# Recognition of a carboxylic ester hydrolase by a minibinder

The target is a carboxylic ester hydrolase: MPPYLPTPEELDQMNNEWVEPYDPENAPKNIEYGIYETTVRGQGTQGSYWYHLPPGYNTNTTQNYPVLIWLHGGMSRASQGAGAVEMYRAAMDAGKMPPTIIALPQALPVGWYLNSIDGKFPIEDVVIQNFIPHIDSTFRTNGKRGIEGFSMGGYGAAHLGFRYSELFHGVSPIAPAILPSPG

The starting minibinder is: MRLKDIKSPEDSAEFAKELLKEKRREAKKALKSGAKTVTLTLKKADIEVTVSREEAEKQLMELLAAKAAGFID

The predicted pose of the binder on its target:
Amino acid sequence: MPPYLPTPEELDQMNNEWVEPYDPENAPKNIEYGIYETTVRGQGTQGSYWYHLPPGYNTNTTQNYPVLIWLHGGMSRASQGAGAVEMYRAAMDAGKMPPTIIALPQALPVGWYLNSIDGKFPIEDVVIQNFIPHIDSTFRTNGKRGIEGFSMGGYGAAHLGFRYSELFHGVSPIAPAILPSPG
Amino acid sequence: MRLKDIKSPEDSAEFAKELLKEKRREAKKALKSGAKTVTLTLKKADIEVTVSREEAEKQLMELLAAKAAGFID
């Protein structure tokens, strides 16, 4: 597929992209869909995300878990990460990675996880100020957090992980940096 | 500014934009050769990255899109 350069019309419609369409008949089976408030963009605005709860989450109800944030690539959507989630779940099941909540926010198809200069597309701020707190308030998290992503999302992971390093315990590779304690 | 010079979150934000602009320049330069793999020299981060031609073309278009959408100059 040829690379995509947004038209003026698509720029005018860019903020519609914060919500990935949900079709339960075609949704990846290994991740769940959610909606959260993106108040950085203004009251009442919303974004979508996907998540995967680790083995034991629903049975070990006093256990808190580290979070891995997975950032999608350019011209793509958060569901792109379903394959990465499958790989990480297999690693958890094999004992090679601790049980970990995986959270995949929908951002925009462009912008490299920055805030736009004019403030119309505050991707960085939405991830940091809206998404991360939403995950921490919705799920049993333990304060340990990793971040990674694909291509443009890999850049976003490096940028956010470096700029907000107090929030993250690993950028890449993520699994060893999220360990709760030596076991 | 170089990665080693960053002392604050404000420096980091500026560095992020400058690194993307450097990446755009280096991708344009590297893609002129027609080679099947290209090397991007990112002096601001003191790294060289070798990628397929196809990946470099994709990243260049994404960087041009970022400029068109107002994320970088």
């Amino acid at each position: 597929m040829p690379p995509y350069l947004p038209t003026p019309e698509e720029l005018d419609q860019m903020n519609n992209e914060w919500v990935e369409p949900y079709d339960p008949e075609n949704a990846p089976k290994n991740i769940e869909y959610g909606i959260y408030e993106t108040t950085v963009r203004g009251q009442g605005t919303q974004g979508s995300y996907w998540y995967h709860l680790p083995p034991g989450y629903n049975t070990n109800t006093t256990q808190n878990y580290p979070v891995l944030i997975w950032l999608h690539g350019g011209m793509s959507r958060a569901s792109q990460g379903a394959g990465a989630v499958e790989m990480y779940r297999a690693a958890m099941d094999a004992g090679k990675m601790p049980p970990t909540i995986i959270a995949l926010p929908q951002a925009l198809p462009v912008g490299w996880y920055l805030n736009s200069i004019d403030g119309k597309f505050p991707i960085e701020d939405v991830v940091i100020q809206n998404f991360i707190p939403h995950i921490d308030s919705t799920f049993r998290t333990n304060g340990k957090r990793g971040i990674e992503g694909f291509s443009m999302g890999g850049y976003g992971a490096a940028h956010l992980g470096f700029r907000y390093s107090e929030l993250f315990h690993g950028v890449s590779p993520i699994a060893p940096a999220i360990l709760p304690s030596p076991g | 500014m170089r990665l080693k010079d960053i002392k604050s979150p404000e420096d980091s934000a500026e560095f992020a934009k400058e690194l993307l602009k450097e990446k755009r320049r280096e991708a344009k330069k590297a893609l002129k050769s027609g080679a099947k793999t290209v090397t991007l020299t990112l002096k601001k981060a003191d790294i060289e990255v070798t990628v397929s031609r196809e990946e470099a073309e994709k990243q260049l278009m994404e960087l041009l899109a970022a400029k068109a959408a107002g994320f970088i100059d």

All structures and binding effects described here are computed predictions, not laboratory measurements.

## The C-terminal loop and the two helices

Trial 1 mutates G to L at position 70 of the binder and ranks far lower than the starting design. G70 lies in the C-terminal loop and forms a backbone-to-backbone hydrogen bond with target I117. The variant has no reliable pose, perhaps because the loop needs glycine's small size or unusual backbone angles.

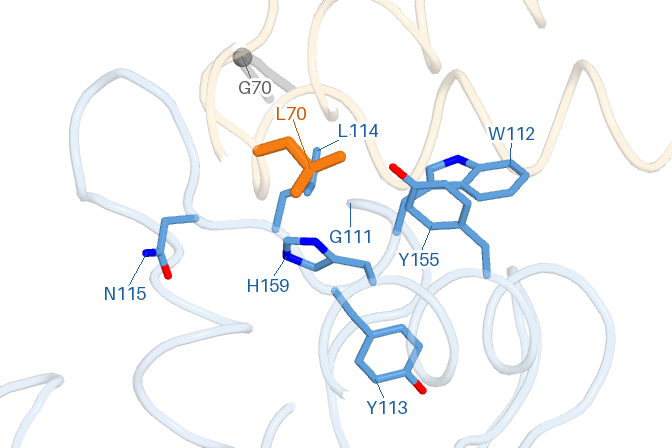
G to L at position 70, overlaid on the earlier design's pose near target W112, L114 and N115, with the old side chain gray, the new one orange and target residues blue. Throughout, dashed lines are the polar contacts of just the one model drawn; the text follows the consensus of the predictions, so the two can differ.

Trial 2 combines L to I at position 3, A to L at 13 and A to M at 69, and is favored by the calculation. In helix 2, A69 only grazes the target, whereas M69 rests against target L11, N15, V110 and F121. L13 keeps alanine's contact with target R163, while I3 loses leucine's with target F162. Methionine's reach into a mostly nonpolar patch plausibly explains the gain, though no mutation is tested alone. This design becomes the current lead.

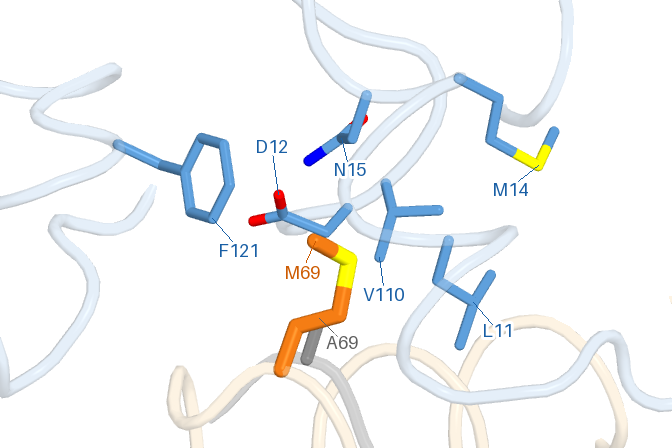
A to M at position 69, with target L11, N15, V110 and F121.

Trial 3 makes S to N at position 12, K to V at 17, E to K at 54 and E to D at 62. The calculation strongly disfavors it and finds no dependable placement. In the current lead, S12 touches target R163, and E62 lies against target G74, M75 and W112, with a backbone hydrogen bond to W112. K17 and E54 contribute little contact. Aspartate may be too short at 62, but the other mutations could be responsible.

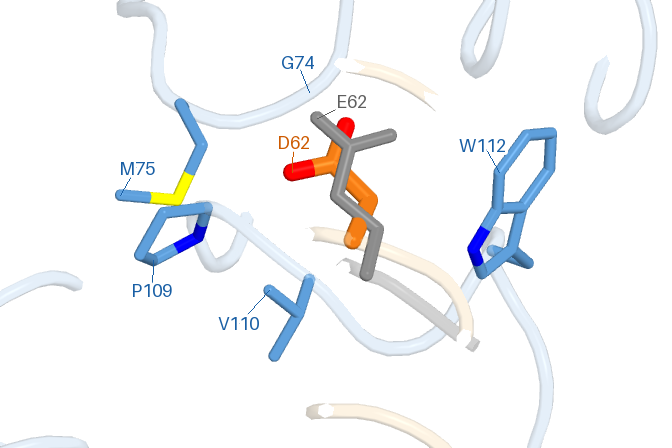
E to D at position 62, with target G74, M75 and W112.

Trial 4, L to I at position 63, ranks lower. Both side chains touch target W112, but other contacts shift: binder A65 trades target L11 for P6, M69 trades target N15 for M14, and F71 loses target V110. Isoleucine branches next to the backbone and may seat helix 2 less well.

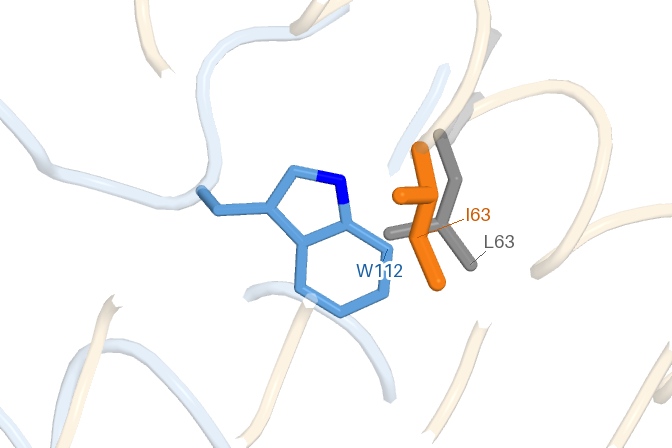
L to I at position 63, with target W112.

Trial 5 introduces E to R at position 57, E to R at 62, L to E at 64 and A to E at 65, and ranks far lower. Its pose is uncertain. Besides altering E62 and the peripheral E57, it places charges where binder L64 meets target L5 and A65 meets target L11 and V110. Burying glutamates against these hydrocarbon side chains is probably costly.

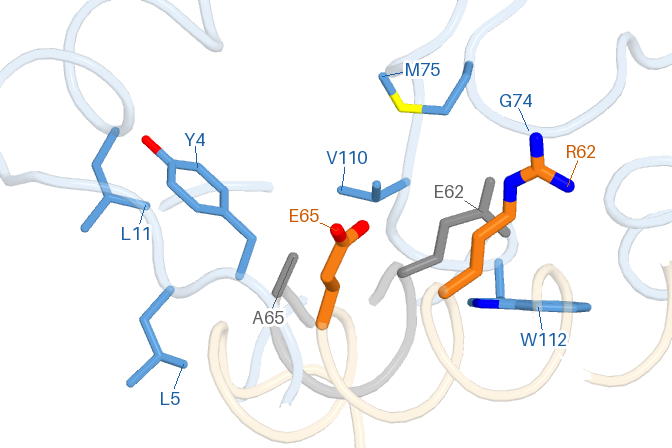
E to R at position 62 and A to E at 65, with target L11, M75, V110 and W112.

Trial 6 repeats G to L at position 70, now in the current lead, and is again strongly disfavored. No convincing pose replaces the one bonded to target I117, so the mutations from trial 2 do not appear to relax the need for glycine.

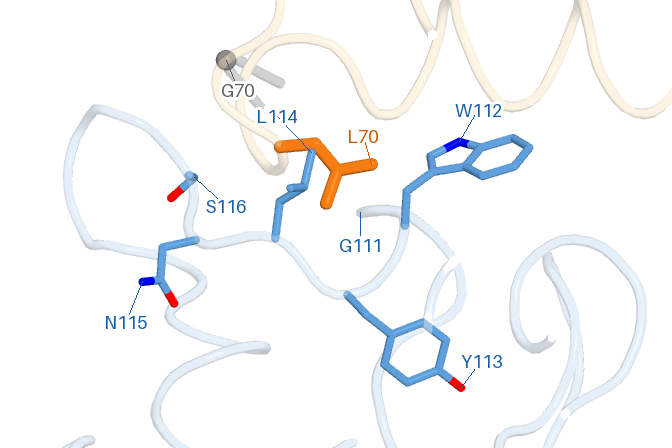
G to L at position 70, overlaid on the earlier design's pose near target L114, N115 and S116.

## Helix 1 and the surface around target R163

Trial 7, L to I at position 13, ranks far lower. L13 rests on target R163, as alanine does in the starting design, yet the isoleucine variant cannot be placed reliably. Branching close to the backbone may crowd the contact or strain helix 1.

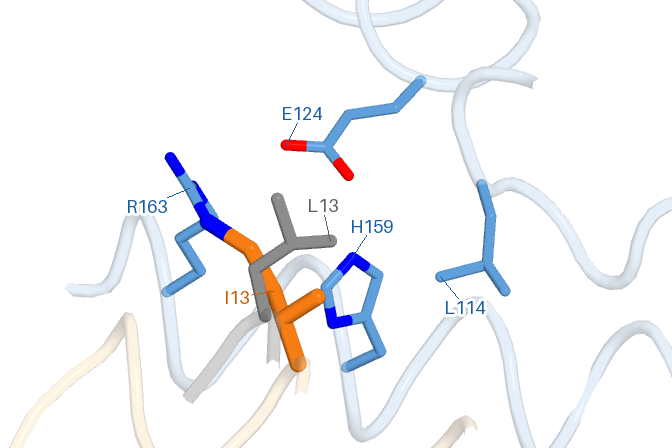
L to I at position 13, with target H159 and R163.

Trial 8 brings L to Q at position 13, A to F at 16, K to Y at 17 and M to V at 61. The calculation disfavors it. Q13 adds a hydrogen bond to target R163. F16 keeps alanine's backbone bond to target Y155 and extends its packing from H159 to Y155, A158 and F162, while Y17 remains marginal. V61 meets target Y4 in place of L5 and M75, and binder residues 65, 69 and 71 shift as in trial 4. Poorer seating of helix 2 may outweigh the additions on helix 1.

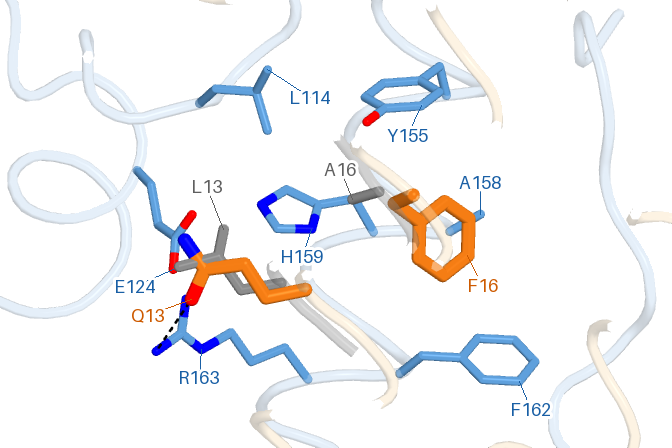
A to F at position 16 and L to Q at 13, with target Y155, H159, F162 and R163.

## The surface from target V110 to I123

Trial 9, F to I at position 71, is heavily disfavored by the calculation. The binder's loop residue F71 nestles among target V110, G111, L114, N115, S116, F121 and I123. Isoleucine leaves the pose unresolved, suggesting that this site needs a broad, flat ring as well as hydrophobicity.

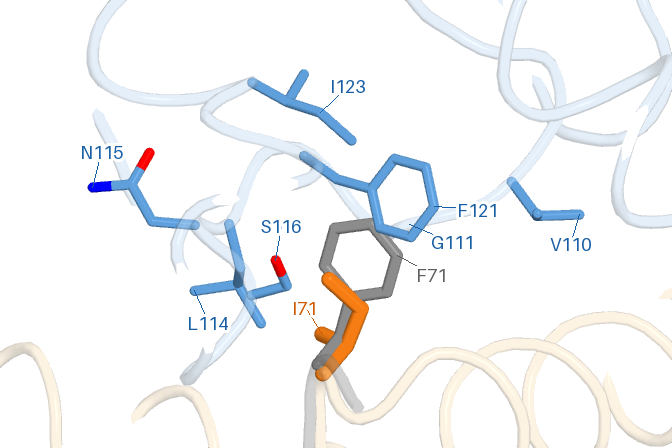
F to I at position 71, with target V110, L114, F121 and I123.

Trial 10 joins P to Y at position 9, M to L at 61 and E to W at 62, and ranks far lower. P9 lies only lightly against target R163, while M61 reaches target L5 and M75. Tryptophan may be too bulky for E62's place beside target W112, but without a trustworthy pose the cause stays open.

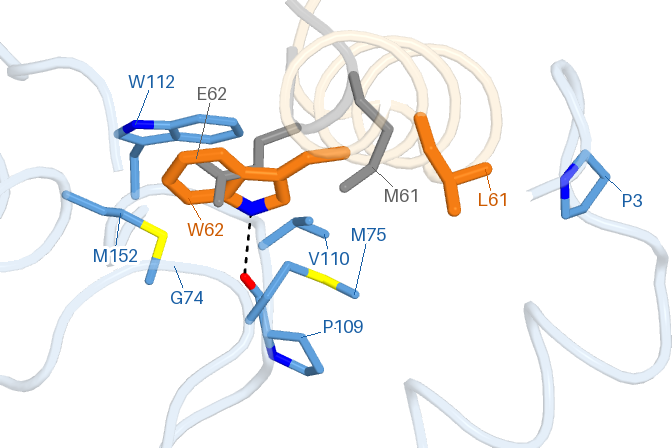
E to W at position 62 and M to L at 61, with target G74, M75 and W112.

With S to A at position 12, L to Y at 63 and M to A at 69, trial 11 also ranks far lower and yields no credible pose. It gives up methionine's reach toward target L11 and F121 and alters contacts with target R163 and W112. The starting design docks with A69, so that reversal alone is an unlikely explanation.

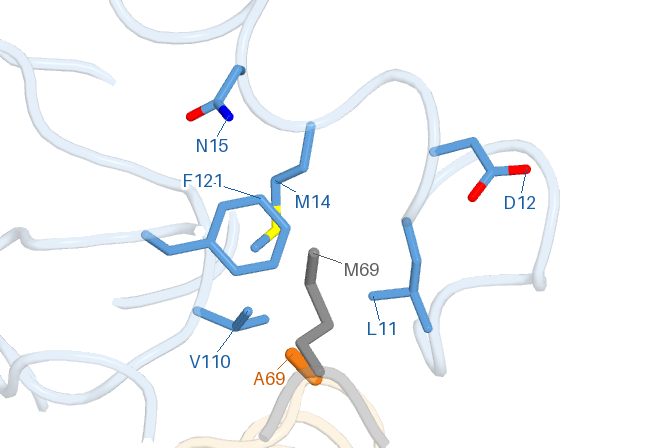
M to A at position 69, with target L11, N15, V110 and F121.

## The binder's ends and the aromatic surface

Trial 12, I to V at position 6, ranks higher and becomes the current lead. In the previous lead, I6 has no persistent target contact, whereas V6 touches target F162. The smaller side chain may let the N-terminal loop settle closer, although I6 also reaches this ring in the starting design.

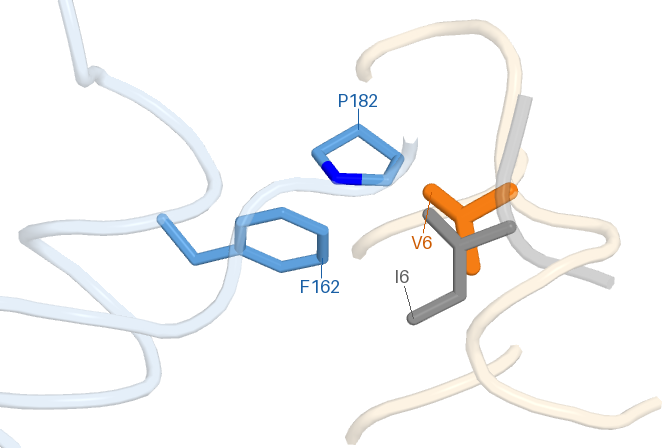
I to V at position 6, with target F162 and P182.

Trial 13 changes D to P at position 73 and is disfavored. The terminal aspartate only brushes target I117; proline makes no lasting contact, and binder M61 loses target L5. Proline may restrict the loop, but these small differences do not clearly explain the result.

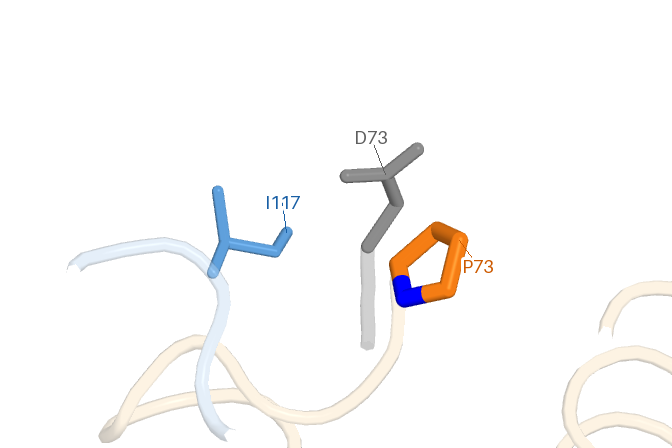
D to P at position 73, with target I117.

Trial 14 combines A to F at position 16, K to M at 23, V to Q at 49 and Q to L at 59, and the calculation favors it. F16 again covers target Y155, A158, H159 and F162. Where K23 only skims target W112, M23 presses against it and I178. L59 exchanges glutamine's hydrogen bond to target S151 for packing on W112. Q49 newly grazes target L179, which binder I47 now contacts, and M61 gains target P6.

Binder V6 loses target F162, and hydrogen bonds from binder P9 to target R163 and binder E55 to target S151 disappear. Added nonpolar packing probably outweighs these losses. F16 also occurs in the lower-ranking trial 8, so it cannot take the credit alone. All four mutations pass into the current lead.

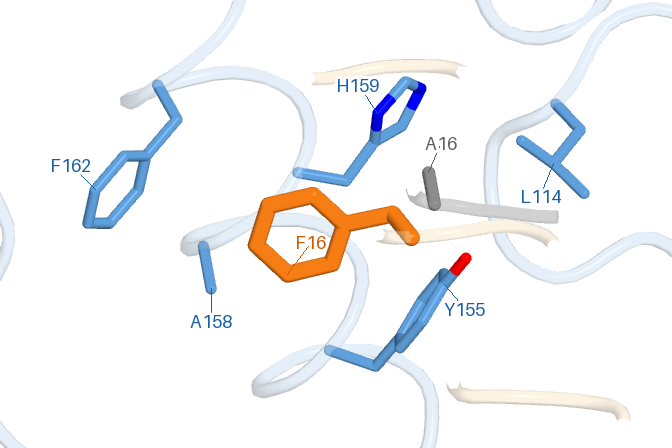
A to F at position 16, with target Y155, A158, H159 and F162.

Trial 15, K to R at position 17, ranks lower. K17 makes only glancing contact with target L114 and Y155; R17 leans on L114 and hydrogen-bonds to the backbone of target N115. Binder P9 regains its bond to target R163, and M69 gains target M14. However, binder M61 loses target L5 and P6, and E62 loses its bond to target W112, suggesting that the gains come at the expense of helix 2.

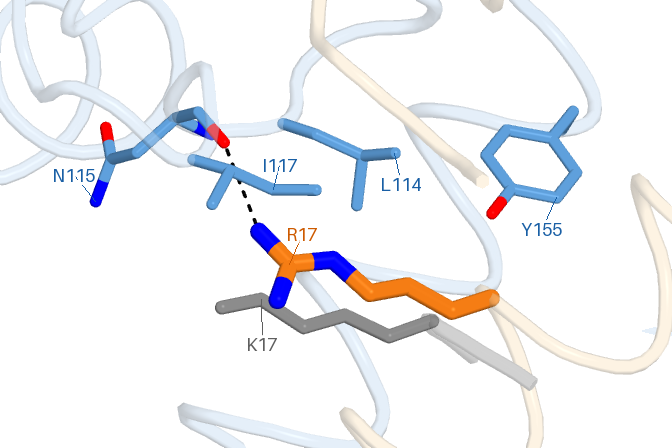
K to R at position 17, with target L114, N115 and Y155.

## The interface as a whole

The best design comes from trial 14 and retains the mutations of trials 2 and 12. It ranks far higher than the start and has a confidently predicted interface.

Its sequence is: MRIKDVKSPEDSLEFFKELLKEMRREAKKALKSGAKTVTLTLKKADIEQTVSREEAEKLLMELLAAKAMGFID

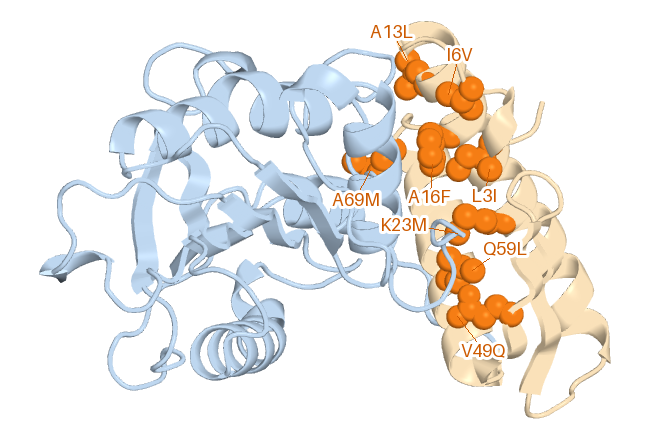
The final complex, with the target pale blue, the binder pale orange and side chains that differ from the start as orange spheres.

The predictions favor a largely nonpolar binding face with a few backbone hydrogen bonds. Single mutations most clearly support binder G70 for the loop bonded to target I117, aromatic F71 beside target F121 and I123, and leucine over isoleucine at 13 and 63, against target R163 and W112. Valine is preferred at 6, though its contact does not persist.

Combined mutations support an aromatic ring at binder position 16, flexible methionine at 69, and hydrophobic M23 and L59, which join L20 and L63 around target W112. Binder S12, M61, E62, L64 and A65 are best retained, though none is tested alone.

The predictions argue against arginine at 17, proline at 73 and, less directly, charges at 64 and 65. An added hydrogen bond is a poor guide to predicted affinity when helix 2 loses contacts in exchange.